Interviewer: The target is a HicB family antitoxin from a Flavobacterium type II toxin-antitoxin system, possibly a single domain: MKIIKIIVEETKDGFTAYADNIEGIYAGGDTLQEVKQSVLNAIRLLKENNTPENVPDVLKGDYQITYS

The starting nanobody is: QVQLVESGGGLVQTGGSLRLSCAASGRTSSRIGTGWFRQAPGKEREFVSSITRSGSHTFYANSVKGRFTISRDNAKNTVYLQMNSLKAEDTAVYYCAAILIEVSGSLHVQVVAYWGQGTQVTVSS

This is the structural model for those sequences.
């Protein structure tokens, strides 16, 4: 079981997030719920736009997402 | 394929300014924006700023808001990062990146597709 660690930061314009153990993901929204949806969209986009060998190992197989 | 060439790095005193350039060549799509990341010695690469392909949306890390401005010249296919009021903690290798950006209302996502080679920025006292 792999863990994707999402770091959430509050800004004056809402919330932003990035993955602690996946480089190149940045997500945002006006609420925490929107940020969580944006994170799922970012993972989908990463998988859709990379060859299998370039997909981060943490995204191969089963994983859980944590937010801090 | 997209190729990215960074320029404009260098040595500057605290309080000074620099403008980084990122020239892109090759095929791009309406989804391919441009972003800047930086990596200080002993740290992981962090997001700095990004701009959509059209220039309609810009994004900034909290640490640079008010000091850095990202802009785009579509005629030259070049993205600029204007860095003002530079501080010692801005010292890093700055990477240009091709970024897949999706914006839907208040939701936005950015996923890096390609990294540039990097340009050194050093801010000294």
């Amino acid at each position: 079981m792999k863990i994707i660690k999402i770091i959430v930061e509050e800004t004056k314009d809402g919330f932003t997030a990035y993955a602690d153990n996946i480089e190149g993901i940045y997500a945002g929204g006006d609420t925490l719920q929107e940020v969580k949806q944006s994170v799922l969209n970012a993972i989908r986009l990463l998988k859709e736009n990379n060859t299998p060998e370039n997909v981060p190992d943490v995204l191969k197989g089963d994983y859980q997402i944590t937010y801090s | 394929q997209v190729q990215l060439v960074e320029s404009g790095g260098g040595l500057v005193q605290t309080g000074g300014s620099l403008r980084l350039s990122c020239a892109a060549s090759g095929r791009t799509s309406s989804r391919i924006g441009t972003g800047w990341f930086r990596q200080a010695p002993g740290k992981e690469r962090e997001f700095v700023s990004s701009i959509t392909r059209s220039g309609s949306h810009t994004f900034y890390a909290n640490s640079v808001k008010g000091r850095f401005t990202i802009s785009r010249d579509n005629a030259k296919n070049t993205v600029y990062l204007q860095m003002n009021s530079l501080k010692a903690e801005d010292t890093a290798v700055y990477y240009c990146a091709a970024i897949l950006i999706e914006v839907s209302g208040s939701l936005h996502v950015q996923v890096v597709a390609y990294w540039g080679q990097g340009t050194q920025v050093t801010v000294s006292s």

How does it sit?

Designer: Mostly through CDR3. Numbering each chain sequentially, binder His108, Gln110 and Val112 form backbone hydrogen bonds with target Gly28, Tyr26 and Gly24, pairing along a strand. Between them, binder Leu107, Val109 and Val111 face a target helix. All structures and binding outcomes here are computed, not measured. Each design is compared with the incumbent, the best so far.

Interviewer: Would changing Glu102 to Ile give me a better binder?

Designer: No, a worse one is predicted. Glu102 forms a salt bridge with target Arg44 and touches Leu45. Isoleucine cannot pair with that charge, a likely cost, and the design has no reliable docking position.

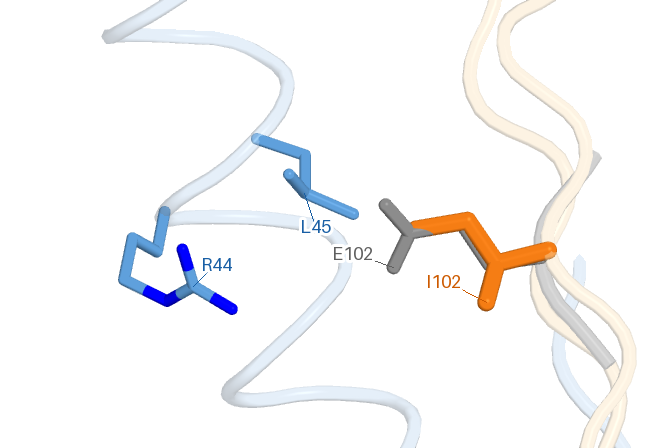
Glu102 to Ile near target Arg44 and Leu45, with the old side chain gray, the new one orange and target residues blue. These views use one predicted model apiece and draw its polar contacts as dashes; the description keeps to bonds found in a majority of the models.

Interviewer: Is Gln110 to Pro expected to increase affinity?

Designer: No, a decrease is expected. Proline lacks the amide hydrogen used in strand pairing, so it probably disrupts the backbone bond to target Tyr26. Its placement is uncertain.

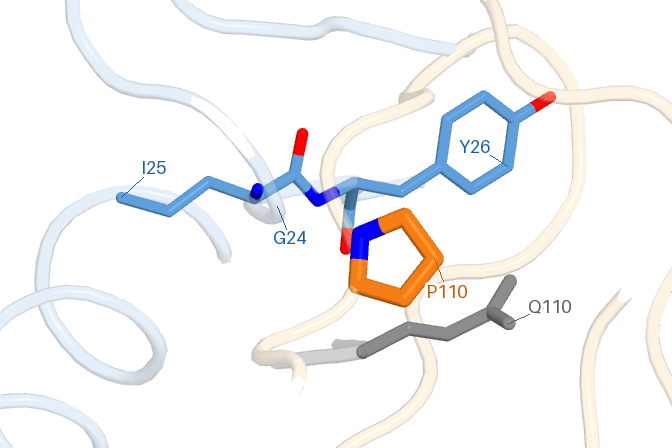
Gln110 to Pro, overlaid on the incumbent's pose, near target Gly24, Ile25 and Tyr26.

Interviewer: With Ser106 to Asp, does binding drop?

Designer: Yes, in the prediction. Serine touches target Asp30 and hydrogen-bonds to Glu34. A third acid there would plausibly be repelled, though no dependable pose shows it.

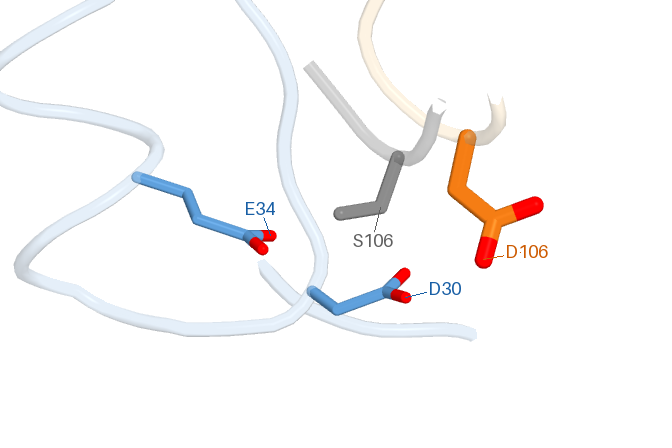
Ser106 to Asp beside target Asp30 and Glu34.

Interviewer: Would Leu107 to Phe make a better binder?

Designer: No, it is modelled as worse. Leucine rests against Glu34 and Gln37 on the target helix. A rigid ring may fit poorly there, but the new contacts are unresolved.

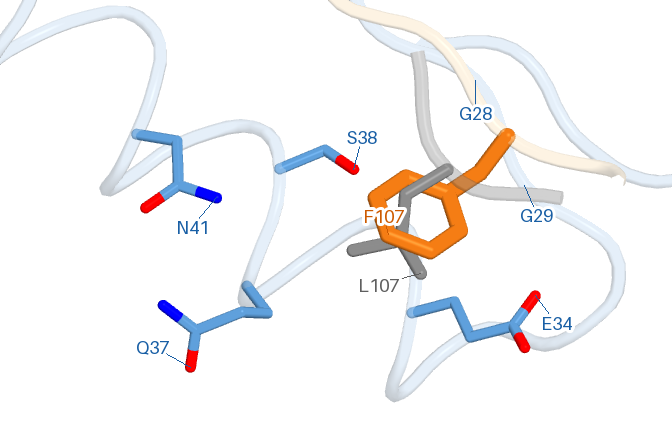
Leu107 to Phe near target Glu34, Gln37 and Ser38.

Interviewer: Should Glu102 to Arg with Ser106 to Asn raise affinity?

Designer: No, a decrease is expected, with no settled pose. Arginine would put a positive charge by target Arg44, and asparagine may disturb serine's bond to Glu34. Either could be responsible.

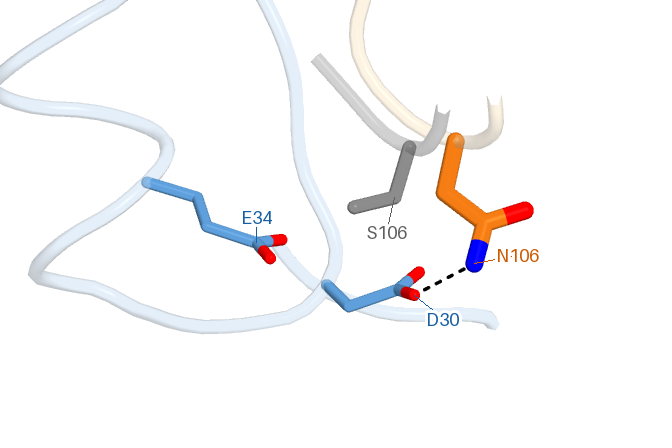
Ser106 to Asn beside target Asp30 and Glu34.

Interviewer: Take Leu100 to Pro with Leu107 to Ile. Does binding fall?

Designer: Yes, predicted binding falls. Leu100 touches target Asn49, and proline could bend the loop there, while isoleucine branches closer to the backbone than Leu107 does. The docking is too uncertain to separate them.

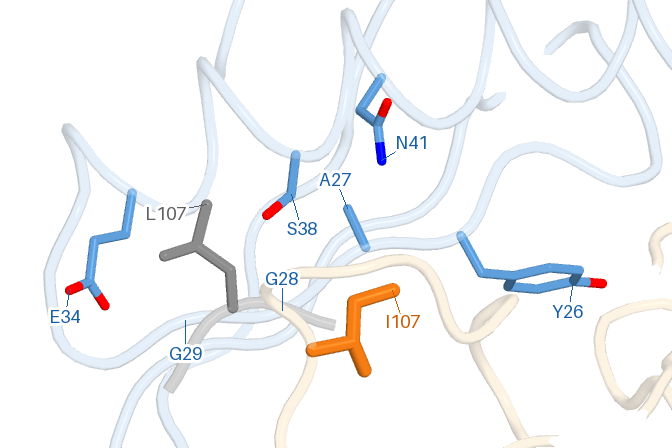
Leu107 to Ile near target Glu34, Ser38 and Asn41.

Interviewer: Would Ser106 to Asp with Val111 to Tyr improve the binder?

Designer: No, the prediction is worse, without a trustworthy pose. Valine nestles against target Ala42, Leu45 and Leu46, where tyrosine may be too large. But Asp106 already hurts alone, so tyrosine's share is unknown.

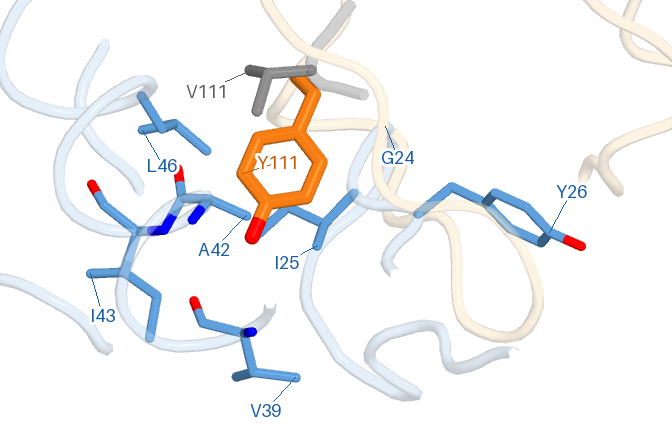
Val111 to Tyr, overlaid on the incumbent's pose, near target Ala42 and Leu46.

Interviewer: Is higher affinity expected from Ser106 to Lys with Val112 to Glu?

Designer: No, lower, and the placement is unclear. Lysine might seem suited to target Asp30 and Glu34, but is much longer than serine. Glutamate brings an acid to the Gly24 contact, next to target Glu23. Both are plausible costs.

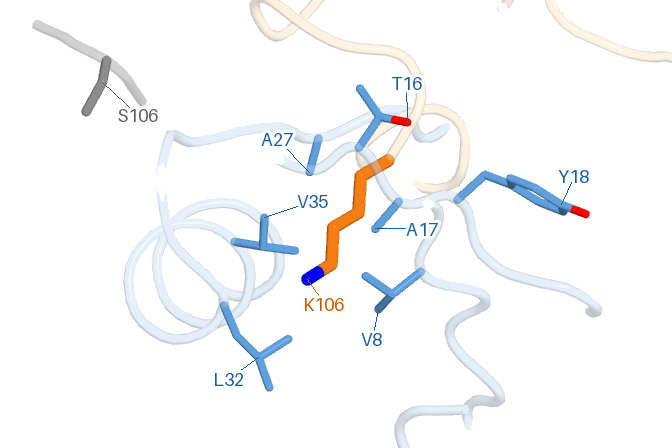
Ser106 to Lys, overlaid on the incumbent's pose, with target Thr16, Tyr18 and Ala27.

Interviewer: Does binding drop with His108 to Gln and Gln110 to Val?

Designer: Yes, computed binding drops, and no convincing pose emerges. Both replacements could in principle keep the backbone bonds to target Gly28 and Tyr26, so the contacts leave this unexplained.

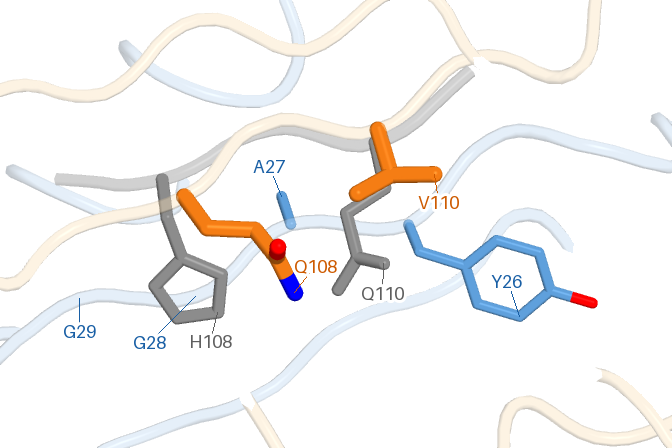
His108 to Gln and Gln110 to Val along target Tyr26 to Gly29.

Interviewer: Would ordering Ser106 to Ile get me a better binder?

Designer: No, a worse one is predicted, with uncertain docking. Isoleucine has no hydroxyl for target Glu34. Together with the other replacements, this suggests the site prefers serine's small size and hydrogen bond donor.

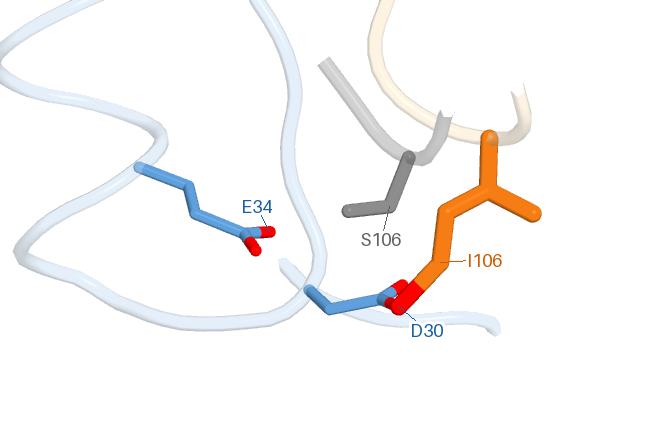
Ser106 to Ile beside target Asp30 and Glu34.

Interviewer: Is Leu100 to Phe expected to increase affinity?

Designer: No, it is expected to stay about the same. The ring touches target Asn49 just as leucine does. A salt bridge appears between binder Lys65 and target Asp13, without an overall gain. The starting design remains the incumbent.

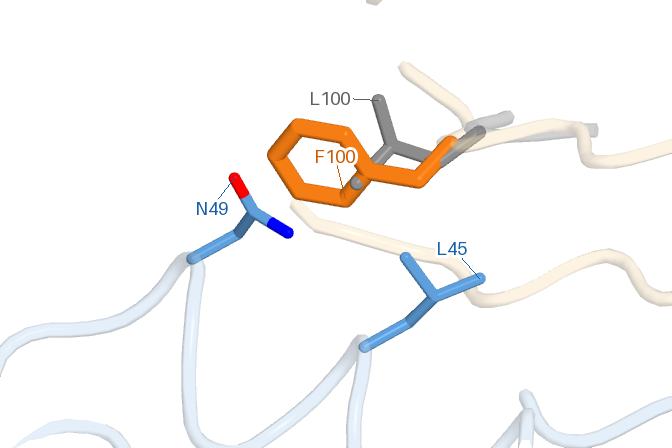
Leu100 to Phe near target Leu45 and Asn49.

Interviewer: Judge Leu107 to Thr with Val111 to Trp. Does binding drop?

Designer: Yes, the predicted binding drops, and the pose is unreliable. Threonine offers less nonpolar surface to target Glu34 and Gln37, while tryptophan may crowd Ala42 and Leu46. Neither effect is isolated.

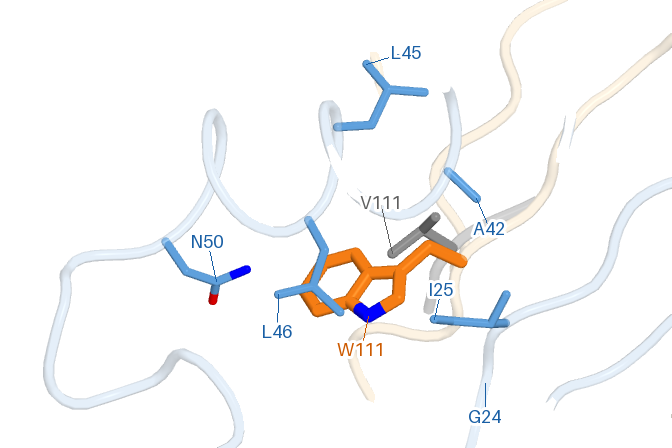
Val111 to Trp near target Ala42, Leu45 and Leu46.

Interviewer: Would Arg31 to Ser with Ala113 to Met give a better binder?

Designer: Yes, a better one is predicted. Arg31, in CDR1, only grazes target Leu45, and serine makes no lasting contact. Methionine reaches target Asn49, where alanine had no stable partner. Binder Asn62 also meets target Thr11 and the Lys65 bridge to Asp13 appears, while Val111 loses Leu45. Methionine's reach may help, but the credit belongs to the pair. Both enter the incumbent.

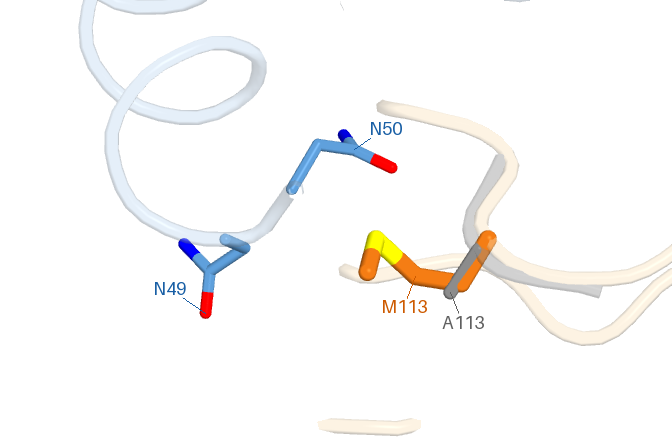
Ala113 to Met near target Asn49 and Asn50.

Interviewer: Should Val109 to Ile with Gln110 to Met increase affinity?

Designer: No, a decrease is expected. Isoleucine keeps valine's contacts with target Ser38, Asn41, Ala42 and Leu45, and methionine keeps the backbone bond and contact with Tyr26. Binder Leu107 loses target Gln37, however. Perhaps the extra bulk nudges the loop, but neither change is isolated.

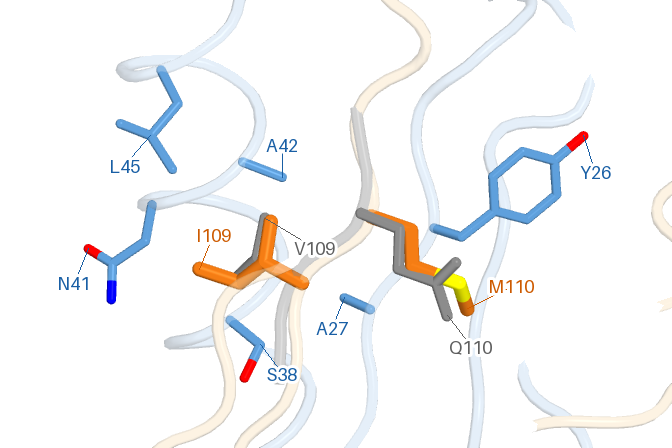
Val109 to Ile and Gln110 to Met near target Tyr26, Ser38, Asn41 and Ala42.

Interviewer: With His108 to Thr, does binding drop?

Designer: No, it is predicted to climb. Histidine lies against target Ala27 and Gly28. Threonine gives up that packing but keeps the backbone pairing and adds a side-chain hydrogen bond to Gly28's backbone, which may steady the strand. Binder Phe37 and Trp115 also gain contact with target Gly24. Thr108 joins the incumbent.

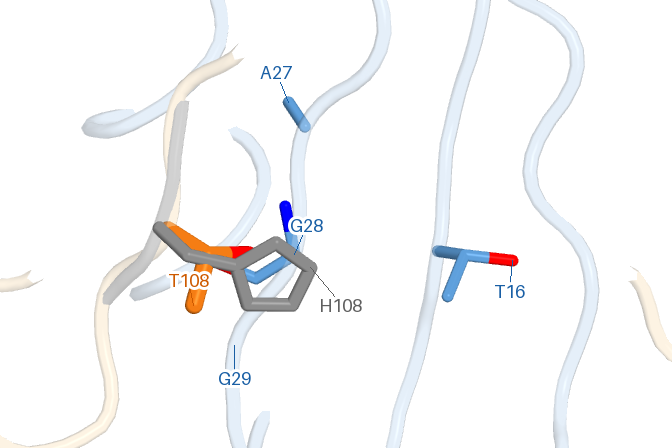
His108 to Thr near target Thr16, Ala27 and Gly28.

Interviewer: Would Thr108 to Trp with Gln110 to Met make a better binder?

Designer: Yes, it is modelled as better. Tryptophan gives up threonine's extra hydrogen bond, but keeps the backbone pairing and spreads across target Thr16, Tyr26, Ala27 and Gly28. Methionine preserves glutamine's contacts with Tyr26. Binder Phe37 shifts from target Gly24 to Tyr26 and Val111 regains Leu45, while Asn62 loses Thr11 and Trp115 loses Gly24. The ring's broad coverage is a plausible reason, though methionine may contribute. Both changes are kept.

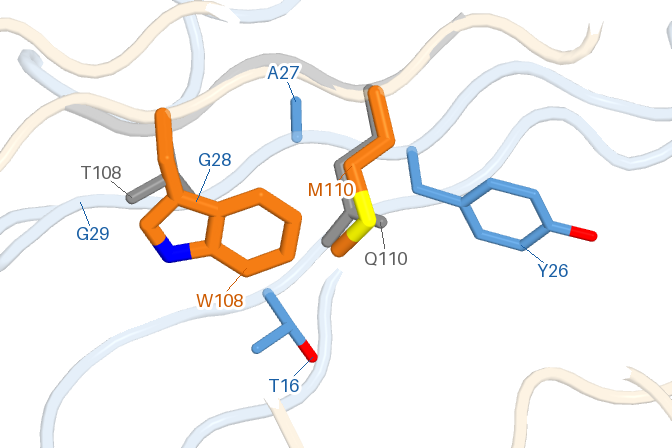
Thr108 to Trp and Gln110 to Met near target Thr16, Tyr26, Ala27 and Gly28.

Interviewer: Which design is best overall?

Designer: That one, carrying Ser31, Trp108, Met110 and Met113: QVQLVESGGGLVQTGGSLRLSCAASGRTSSSIGTGWFRQAPGKEREFVSSITRSGSHTFYANSVKGRFTISRDNAKNTVYLQMNSLKAEDTAVYYCAAILIEVSGSLWVMVVMYWGQGTQVTVSS

It is predicted to bind far better than the start, with moderate confidence in the modelled interface.

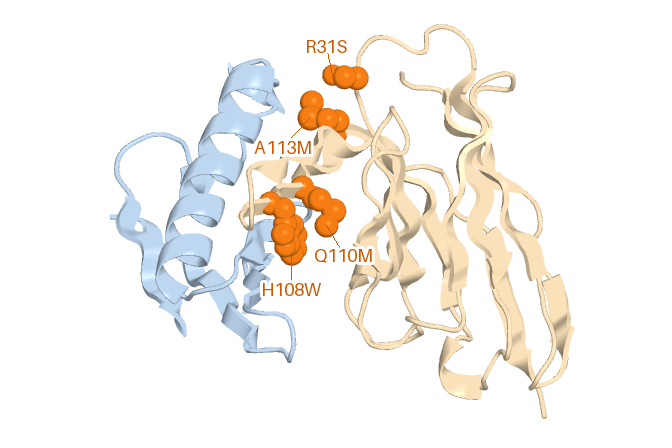
The final complex, with the target pale blue, the binder pale orange and side chains that differ from the start as orange spheres.

Interviewer: What does this target want from a binder?

Designer: The predictions favor a CDR3 whose positions 108, 110 and 112 pair backbone to backbone with target Gly28, Tyr26 and Gly24. Position 108 does well with threonine's hydrogen bond, or with tryptophan's broad ring alongside Met110. Facing the target helix, they favor keeping the aliphatic Leu107, Val109 and Val111, an acid at 102 for Arg44, and a small serine at 106 for Glu34. Near target Asn49, position 100 accepts leucine or phenylalanine, and Met113, introduced with Ser31, adds contact.

They argue against proline in the paired strand, removing the charge at 102, and an acid or bulky hydrophobic residue at 106. Extra bulk facing the helix also looks unfavorable, though only Phe107 shows that on its own.